Biochemist: The target is a bacterial thioesterase, with this sequence: MNISRFCRRLGITVHAATVTKVVLSAPLVLNINHRETVFGGSASAVAILSAWTLLHLRLDATGLPHRLVIQENTMSYDKPITDDLRAVCMFDEETIWARFITILTRKRMARIHVTAILECDGDIVGRFAGSFVALVRQST

The starting minibinder is: MDSIAEELKEHGFTVDEDSTTSAEVDNGDDNLVVTFYPAKDDDGNRWIFMAIYDKDDPDEVLQFFALNLDAQ

Modelled complex:
């Protein structure tokens, strides 16, 4: 099977991907078979992806060999999702980041909290909050 | 690591297997799991692939997302 064809059917678009901001959009039509839980799972997964991507970019820039694990996550939905979904994750707390890196370096494990919003047609329709744990991988 | 990471490698992606990780999806249904696959293509573009599956049936991928961080 051609992976290129597989990738084209999913249609995620990157609008921003930096150490302070990740913005993704995903087509809602991928949740097609009246599977409410799969649809809700897709929205949650895109929010998680935006947060995970931001943290991965920041950790990759440090050069630390790492594993990043989501420990806890919550979603709240304020409005119905009626069109393509946009997930926005912003992180700009450099004092919190420096403390996180200090703990990670010393203890080889640290937790950090990140939030994201879900937008639809320019309206905030949901909110994500997650606690991620980073672990420094042992070299041989 | 097997079917998804192996298929990505067959299509020319270098998968960072040590950074691959999973999370449960919070949607009121605790049976869904998402797995992230950080990777690079031959041009050095950074990619993240994400697979969603049922925890009780991991052989059936329900959704798959591909994100090119260096597109454009």

Structural biologist: Every structure and every effect on binding here is computed, not measured.

Biochemist: The first design is Phe65Leu, in the binder's fourth strand. What does the phenylalanine touch?

Structural biologist: That is unclear, because the starting binder has no reliable placement on the target. The swap is predicted to be tolerated, changing little. The placement stays uncertain, and the starting design remains the parent sequence.

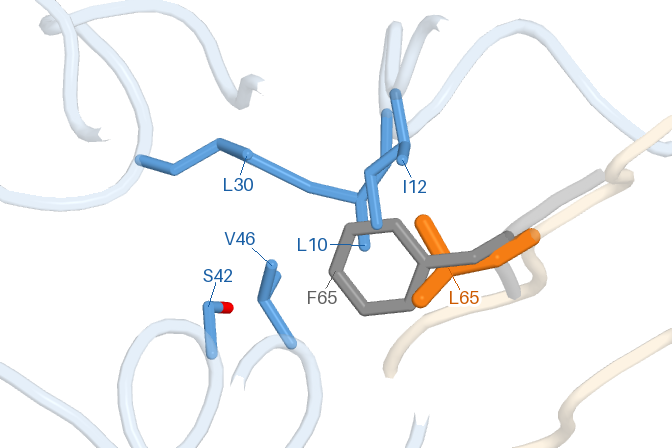
Phe65Leu near target Leu10, Ile12 and Val46, with the old side chain gray, the new one orange and target residues blue. In every panel, a dashed line is a polar contact in that particular model; a bond that most other predictions lack is treated as absent in the text.

Biochemist: What about His11Asn + Ala23Tyr + Asn27Arg, in the first helix and first strand?

Structural biologist: These residues have no dependable contacts either. The set is predicted to be neutral, with the binder still unsettled, and none of it is kept.

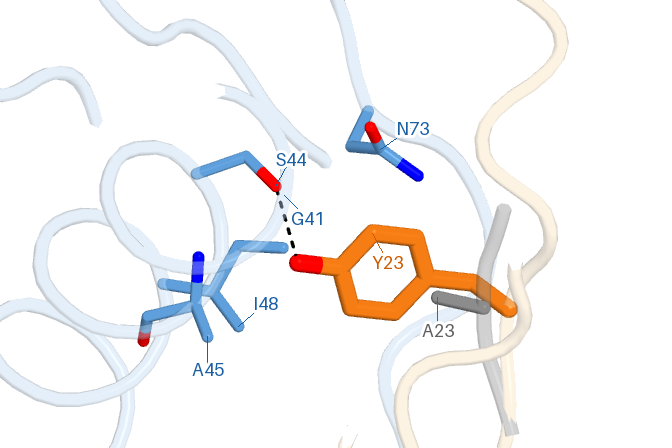
Ala23Tyr near target Ser44, Ile48 and Asn73, with the old binder overlaid on the new pose.

Biochemist: And Val25Gln + Gln63Leu, in the first and fourth strands?

Structural biologist: Neither old residue has a defined partner. The pair is predicted to be highly advantageous and becomes the parent sequence. The binder now docks, with Gln25 hydrogen-bonding to target Asn73 and Leu63 grazing target Gly41, Ser42 and Ala45. Either might help settle it, but their effects can't be separated.

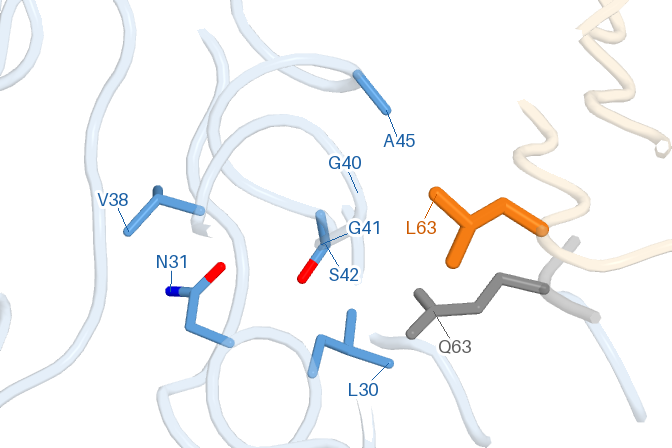
Gln63Leu beside target Gly41, Ser42 and Ala45.

Biochemist: Next is Asp16Gln + Asn27Tyr + Ile48Glu.

Structural biologist: Asp16, in a loop, and Asn27 make no lasting contact, while the binder's Ile48, in the third strand, rests against target Trp52 and His56. The combination is predicted to be severely damaging and is dropped. The docking becomes unreliable. A charge against tryptophan's broad nonpolar face is a plausible cause, though the other swaps may contribute.

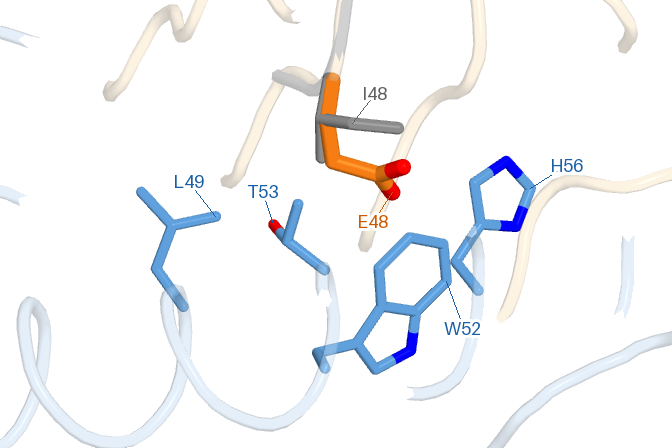
Ile48Glu overlaid on the earlier pose, near target Trp52 and His56.

Biochemist: How does Asp26Ala + Ile48Thr + Phe65His fare?

Structural biologist: Asp26 has no regular partner, Ile48 sits as before, and Phe65 covers a hydrophobic patch of target Leu10, Ile12, Ala45, Val46 and Leu49. This design is also predicted to be very damaging, so the parent sequence stands. No clear binding mode survives, perhaps because nonpolar anchors become more polar together.

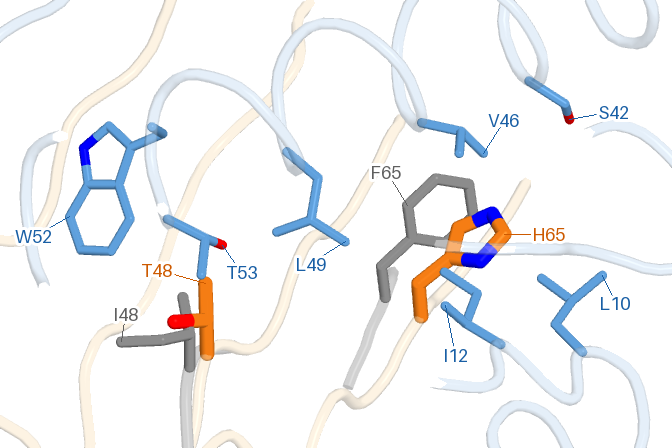
Phe65His and Ile48Thr with target Leu10, Ile12, Leu49 and Trp52.

Biochemist: What about Phe65Gly alone, on that same patch?

Structural biologist: It is predicted to be damaging and is discarded. Glycine only brushes target Leu10, and the binder shifts: its Asp16 gains a salt bridge to target Arg137, while its Ser19 and Thr21 lose contacts with target His66 and Arg67. The patch apparently needs a side chain to fill it.

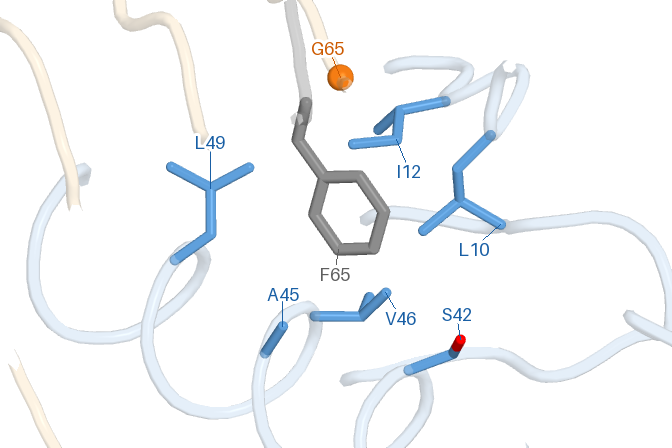
Phe65Gly among target Leu10, Ile12, Ala45, Val46 and Leu49.

Biochemist: Then comes Ala23Ser.

Structural biologist: The alanine lightly touches target Val69 and Ile70, on a strand. Serine is predicted to be advantageous and joins the parent sequence. It makes the same faint contacts, while binder Ser19 loses its hydrogen bond to the target's His66 backbone and Thr21 leaves target Val69. These contacts don't explain the gain.

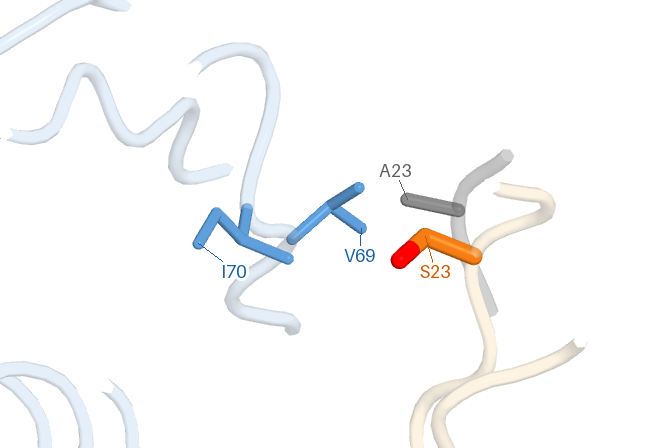
Ala23Ser beside target Val69 and Ile70.

Biochemist: And Phe49His + Glu60Asn + Ala66Ser?

Structural biologist: Only Ala66, in the fourth strand, has a steady partner, target Leu10. Together the swaps are predicted to be advantageous, and all are carried forward. His49 still has no partner, Asn60 skims target Asn33, and Ser66 skims target Arg9 and Ile12. Binder Leu63 also gains packing against target Ile32. No single swap can take the credit.

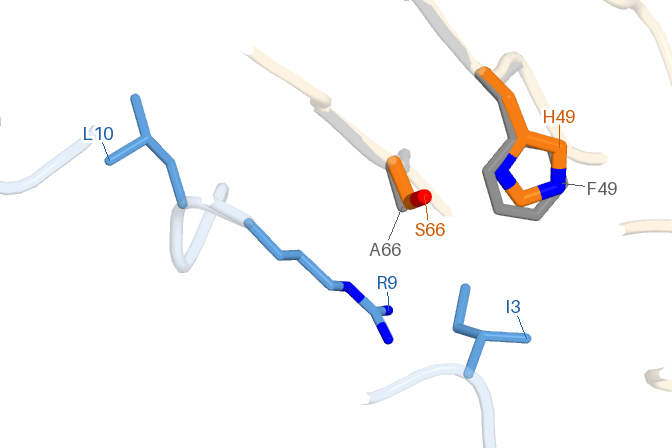
Ala66Ser and Phe49His with target Ile3, Arg9 and Leu10.

Biochemist: What happens with Asp26Tyr + Ile48Met?

Structural biologist: Asp26 now just reaches target Val38, and binder Ile48 lies against target Trp52. The pair is predicted to be strongly damaging and is set aside. The binder loses its defined position. Methionine is nonpolar too, so isoleucine's branched shape may matter, or the bulky tyrosine may be responsible.

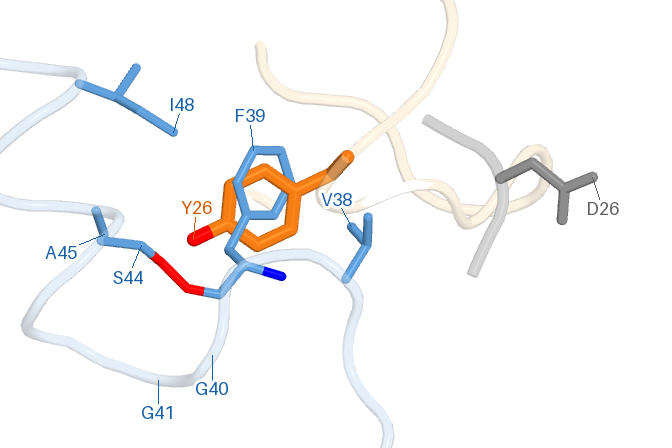
Asp26Tyr overlaid on the earlier pose, near target Val38, Phe39 and Gly41.

Biochemist: Next, Leu63Phe.

Structural biologist: The leucine nestles against target Leu10 and Ile32. The swap is predicted to be damaging, so leucine stays. The ring meets target Glu36 and Ser42 instead, and new packing by binder His11 and Ile48 doesn't compensate. It probably fits the leucine's niche poorly and ends up among polar neighbours.

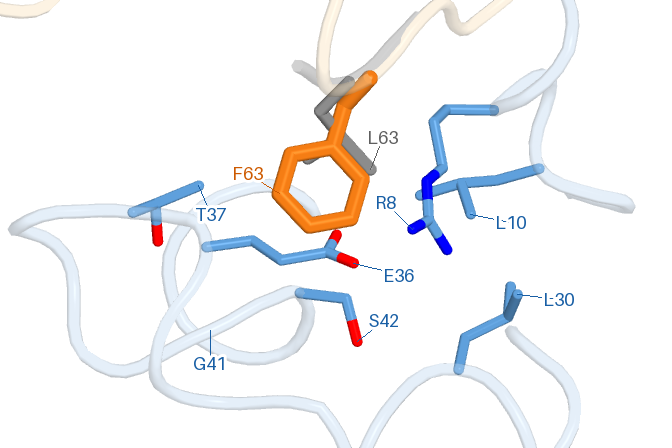
Leu63Phe with target Leu10, Glu36 and Ser42.

Biochemist: What about His11Glu + Phe65Leu?

Structural biologist: His11 leans on target Ile3, and Phe65 still covers the hydrophobic patch. This pair is predicted to be advantageous and enters the parent sequence. Glu11 forms a salt bridge with target Arg9. Leu65 keeps most of the patch, trading target Leu10 for Leu30, and binder Ser66 gains backbone hydrogen bonds with target Leu10 and Ile12. Charge pairing and a closer fit between strands could both help. Phe65Leu alone changed little earlier, but that binder had no settled position.

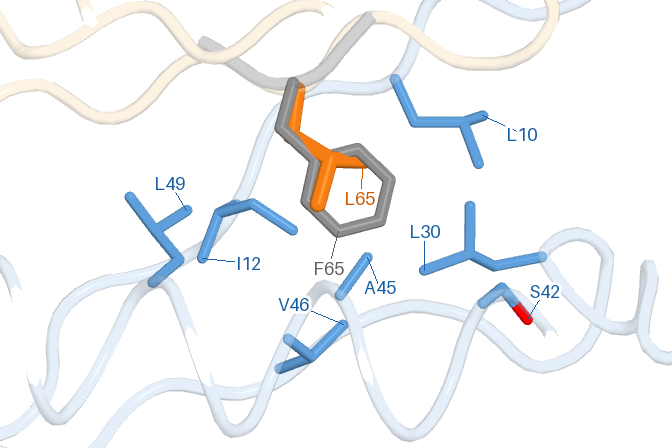
Phe65Leu among target Ile12, Leu30, Ala45, Val46 and Leu49.

Biochemist: And Asn27Met?

Structural biologist: By now the asparagine contacts target Val38 and hydrogen-bonds to its backbone. Methionine is predicted to be advantageous and is retained. It lies along target Gly41, Ser44 and Ala45, while binder Gln25 leaves target Phe39 for hydrogen bonds with Asn73 and the Ile70 backbone. A flexible nonpolar chain probably suits the shallow surface those small helix residues leave.

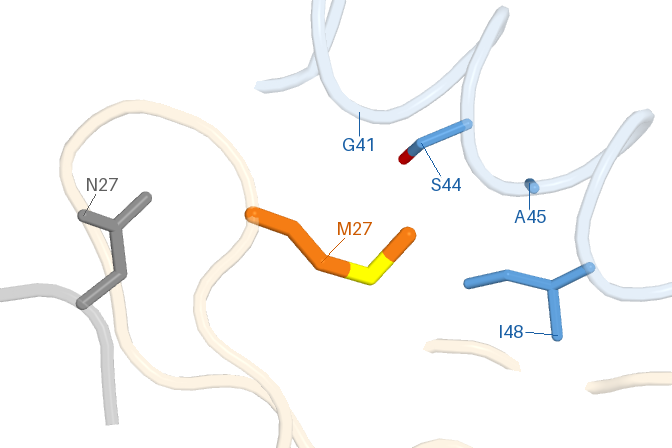
Asn27Met with target Gly41, Ser44, Ala45 and Ile48.

Biochemist: What does Gln25Val, restoring the original residue, do?

Structural biologist: The glutamine touches target Ile70 and hydrogen-bonds to Asn73 and the backbones of Ile70 and Gln71. The reversal is predicted to be tolerated, with little change, and the parent sequence keeps glutamine. Valine loses those bonds but still contacts target Ile70, as binder Ser23 and Phe36 now do too. Packing may make up for the bonds, which look dispensable at this stage.

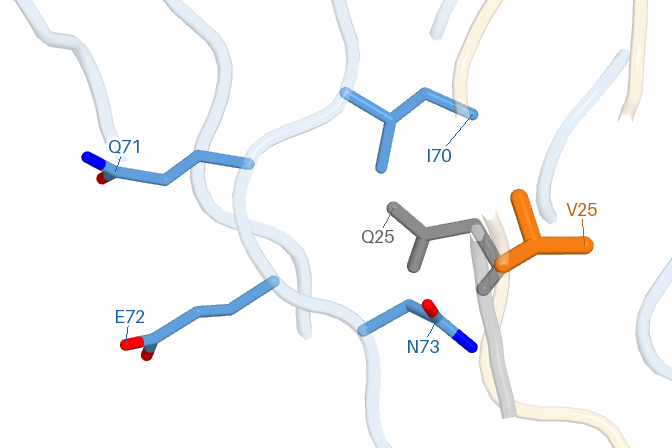
Gln25Val beside target Ile70, Gln71 and Asn73.

Biochemist: Next is Arg46Gln + Met50Phe, both in the third strand.

Structural biologist: Arg46 grazes target Leu57, and Met50 sits on target Ala45, Ile48 and Leu49. The design is predicted to be damaging and isn't kept. Gln46 brushes target Asp60, Phe50 keeps methionine's partners, and binder Leu69 loses target Leu57. The rigid ring may fit less well, or the lost charge may matter; the contacts don't settle it.

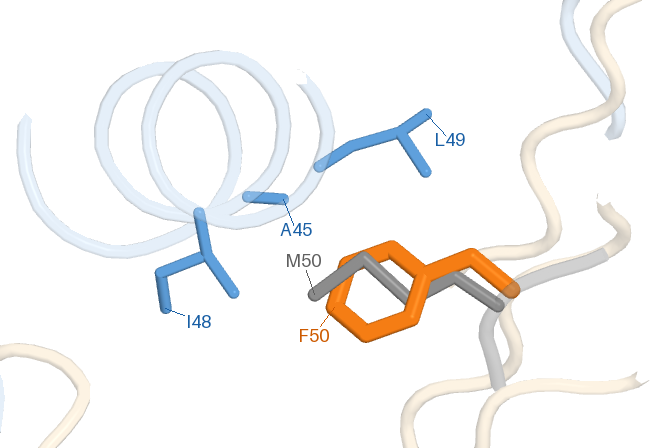
Met50Phe against target Ala45, Ile48 and Leu49.

Biochemist: How about Glu11Tyr + Leu63Tyr + Leu65Trp?

Structural biologist: Glu11 pairs with target Arg9, Leu63 now contacts target Arg8 and Ser42, and Leu65 fills the hydrophobic patch. The set is predicted to be heavily damaging, leaving the parent sequence unchanged. Tyr11 gives up the salt bridge for target Ser4, Tyr63 hydrogen-bonds to target Ser42, and Trp65 keeps the patch except for Leu10. Binder Phe64 loses its backbone bond to target Arg8, suggesting that the larger rings disturb the strand pairing, though the blame can't be divided.

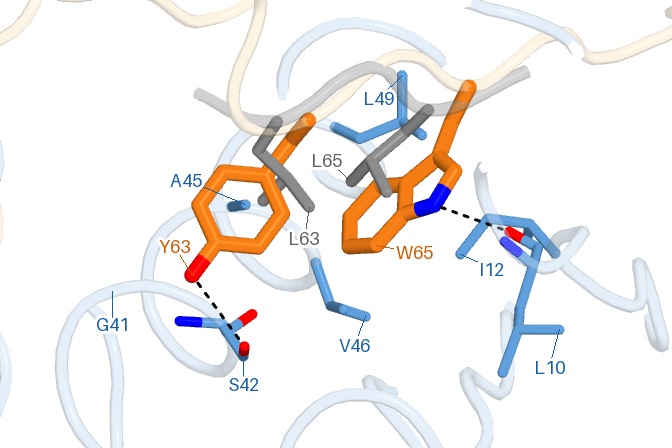
Leu65Trp and Leu63Tyr with target Ile12, Ser42, Val46 and Leu49.

Biochemist: And Leu62Ile?

Structural biologist: The leucine has only a glancing contact with target Arg8. Isoleucine is predicted to be tolerated, with no clear gain, and isn't adopted. It makes the same light contact, so this position seems peripheral.

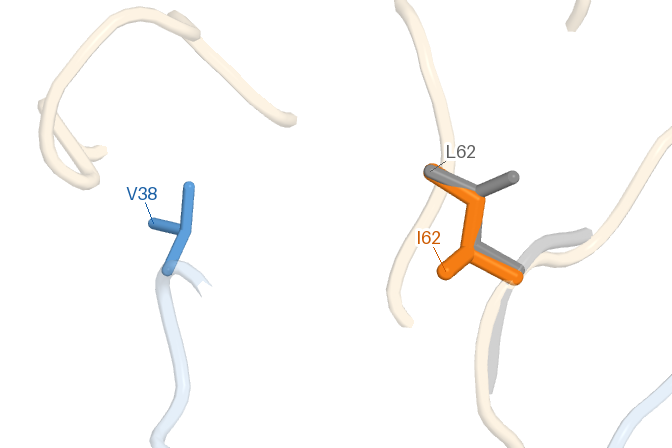
Leu62Ile with target Val38.

Biochemist: Which design is best overall?

Structural biologist: The one completed by Asn27Met, which also carries His11Glu, Ala23Ser, Val25Gln, Phe49His, Glu60Asn, Gln63Leu, Phe65Leu and Ala66Ser. It is predicted to be far better than the start, with a confidently modelled interface. Its sequence is: MDSIAEELKEEGFTVDEDSTTSSEQDMGDDNLVVTFYPAKDDDGNRWIHMAIYDKDDPDNVLLFLSLNLDAQ

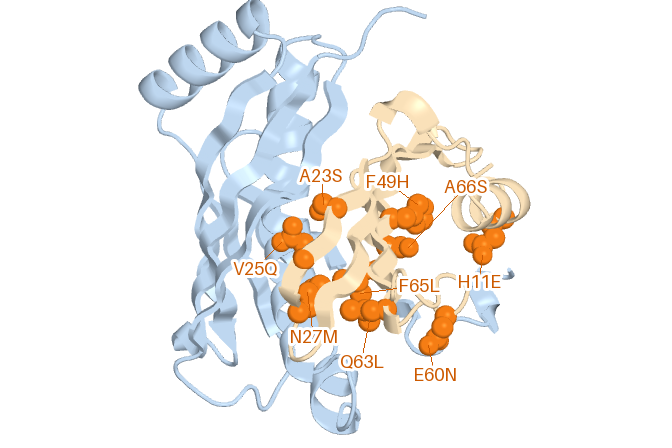
The final complex, with the target pale blue, the binder pale orange and side chains that differ from the start as orange spheres.

Biochemist: So what does this target want from a binder?

Structural biologist: The predictions favor a nonpolar sheet face against the target's helix from Gly41 to Leu57. Binder Leu65 fills the patch around target Ile12, Val46 and Leu49, with Leu63 and Leu67 on either side. Binder Phe36 and Ile48 meet target Trp52, and flexible Met27 and Met50 cover target Ala45.

Polar contacts secure the edges. Binder Phe64 and Ser66 pair backbones with target Arg8, Leu10 and Ile12, and the stretch from binder Asp18 to Gln25 follows target His66 to Asn73, with a small serine preferred to alanine at 23 and either glutamine or valine accepted at 25. Acidic Glu7, Glu11 and Asp18 on the binder face target Arg5, Arg9 and Arg137.

On the binder, the predictions argue against glycine at 65 and phenylalanine at 63. Less certainly, since these swaps come in combinations, they also disfavor replacing Ile48 or putting histidine or tryptophan at 65, tyrosine at 63 or phenylalanine at 50.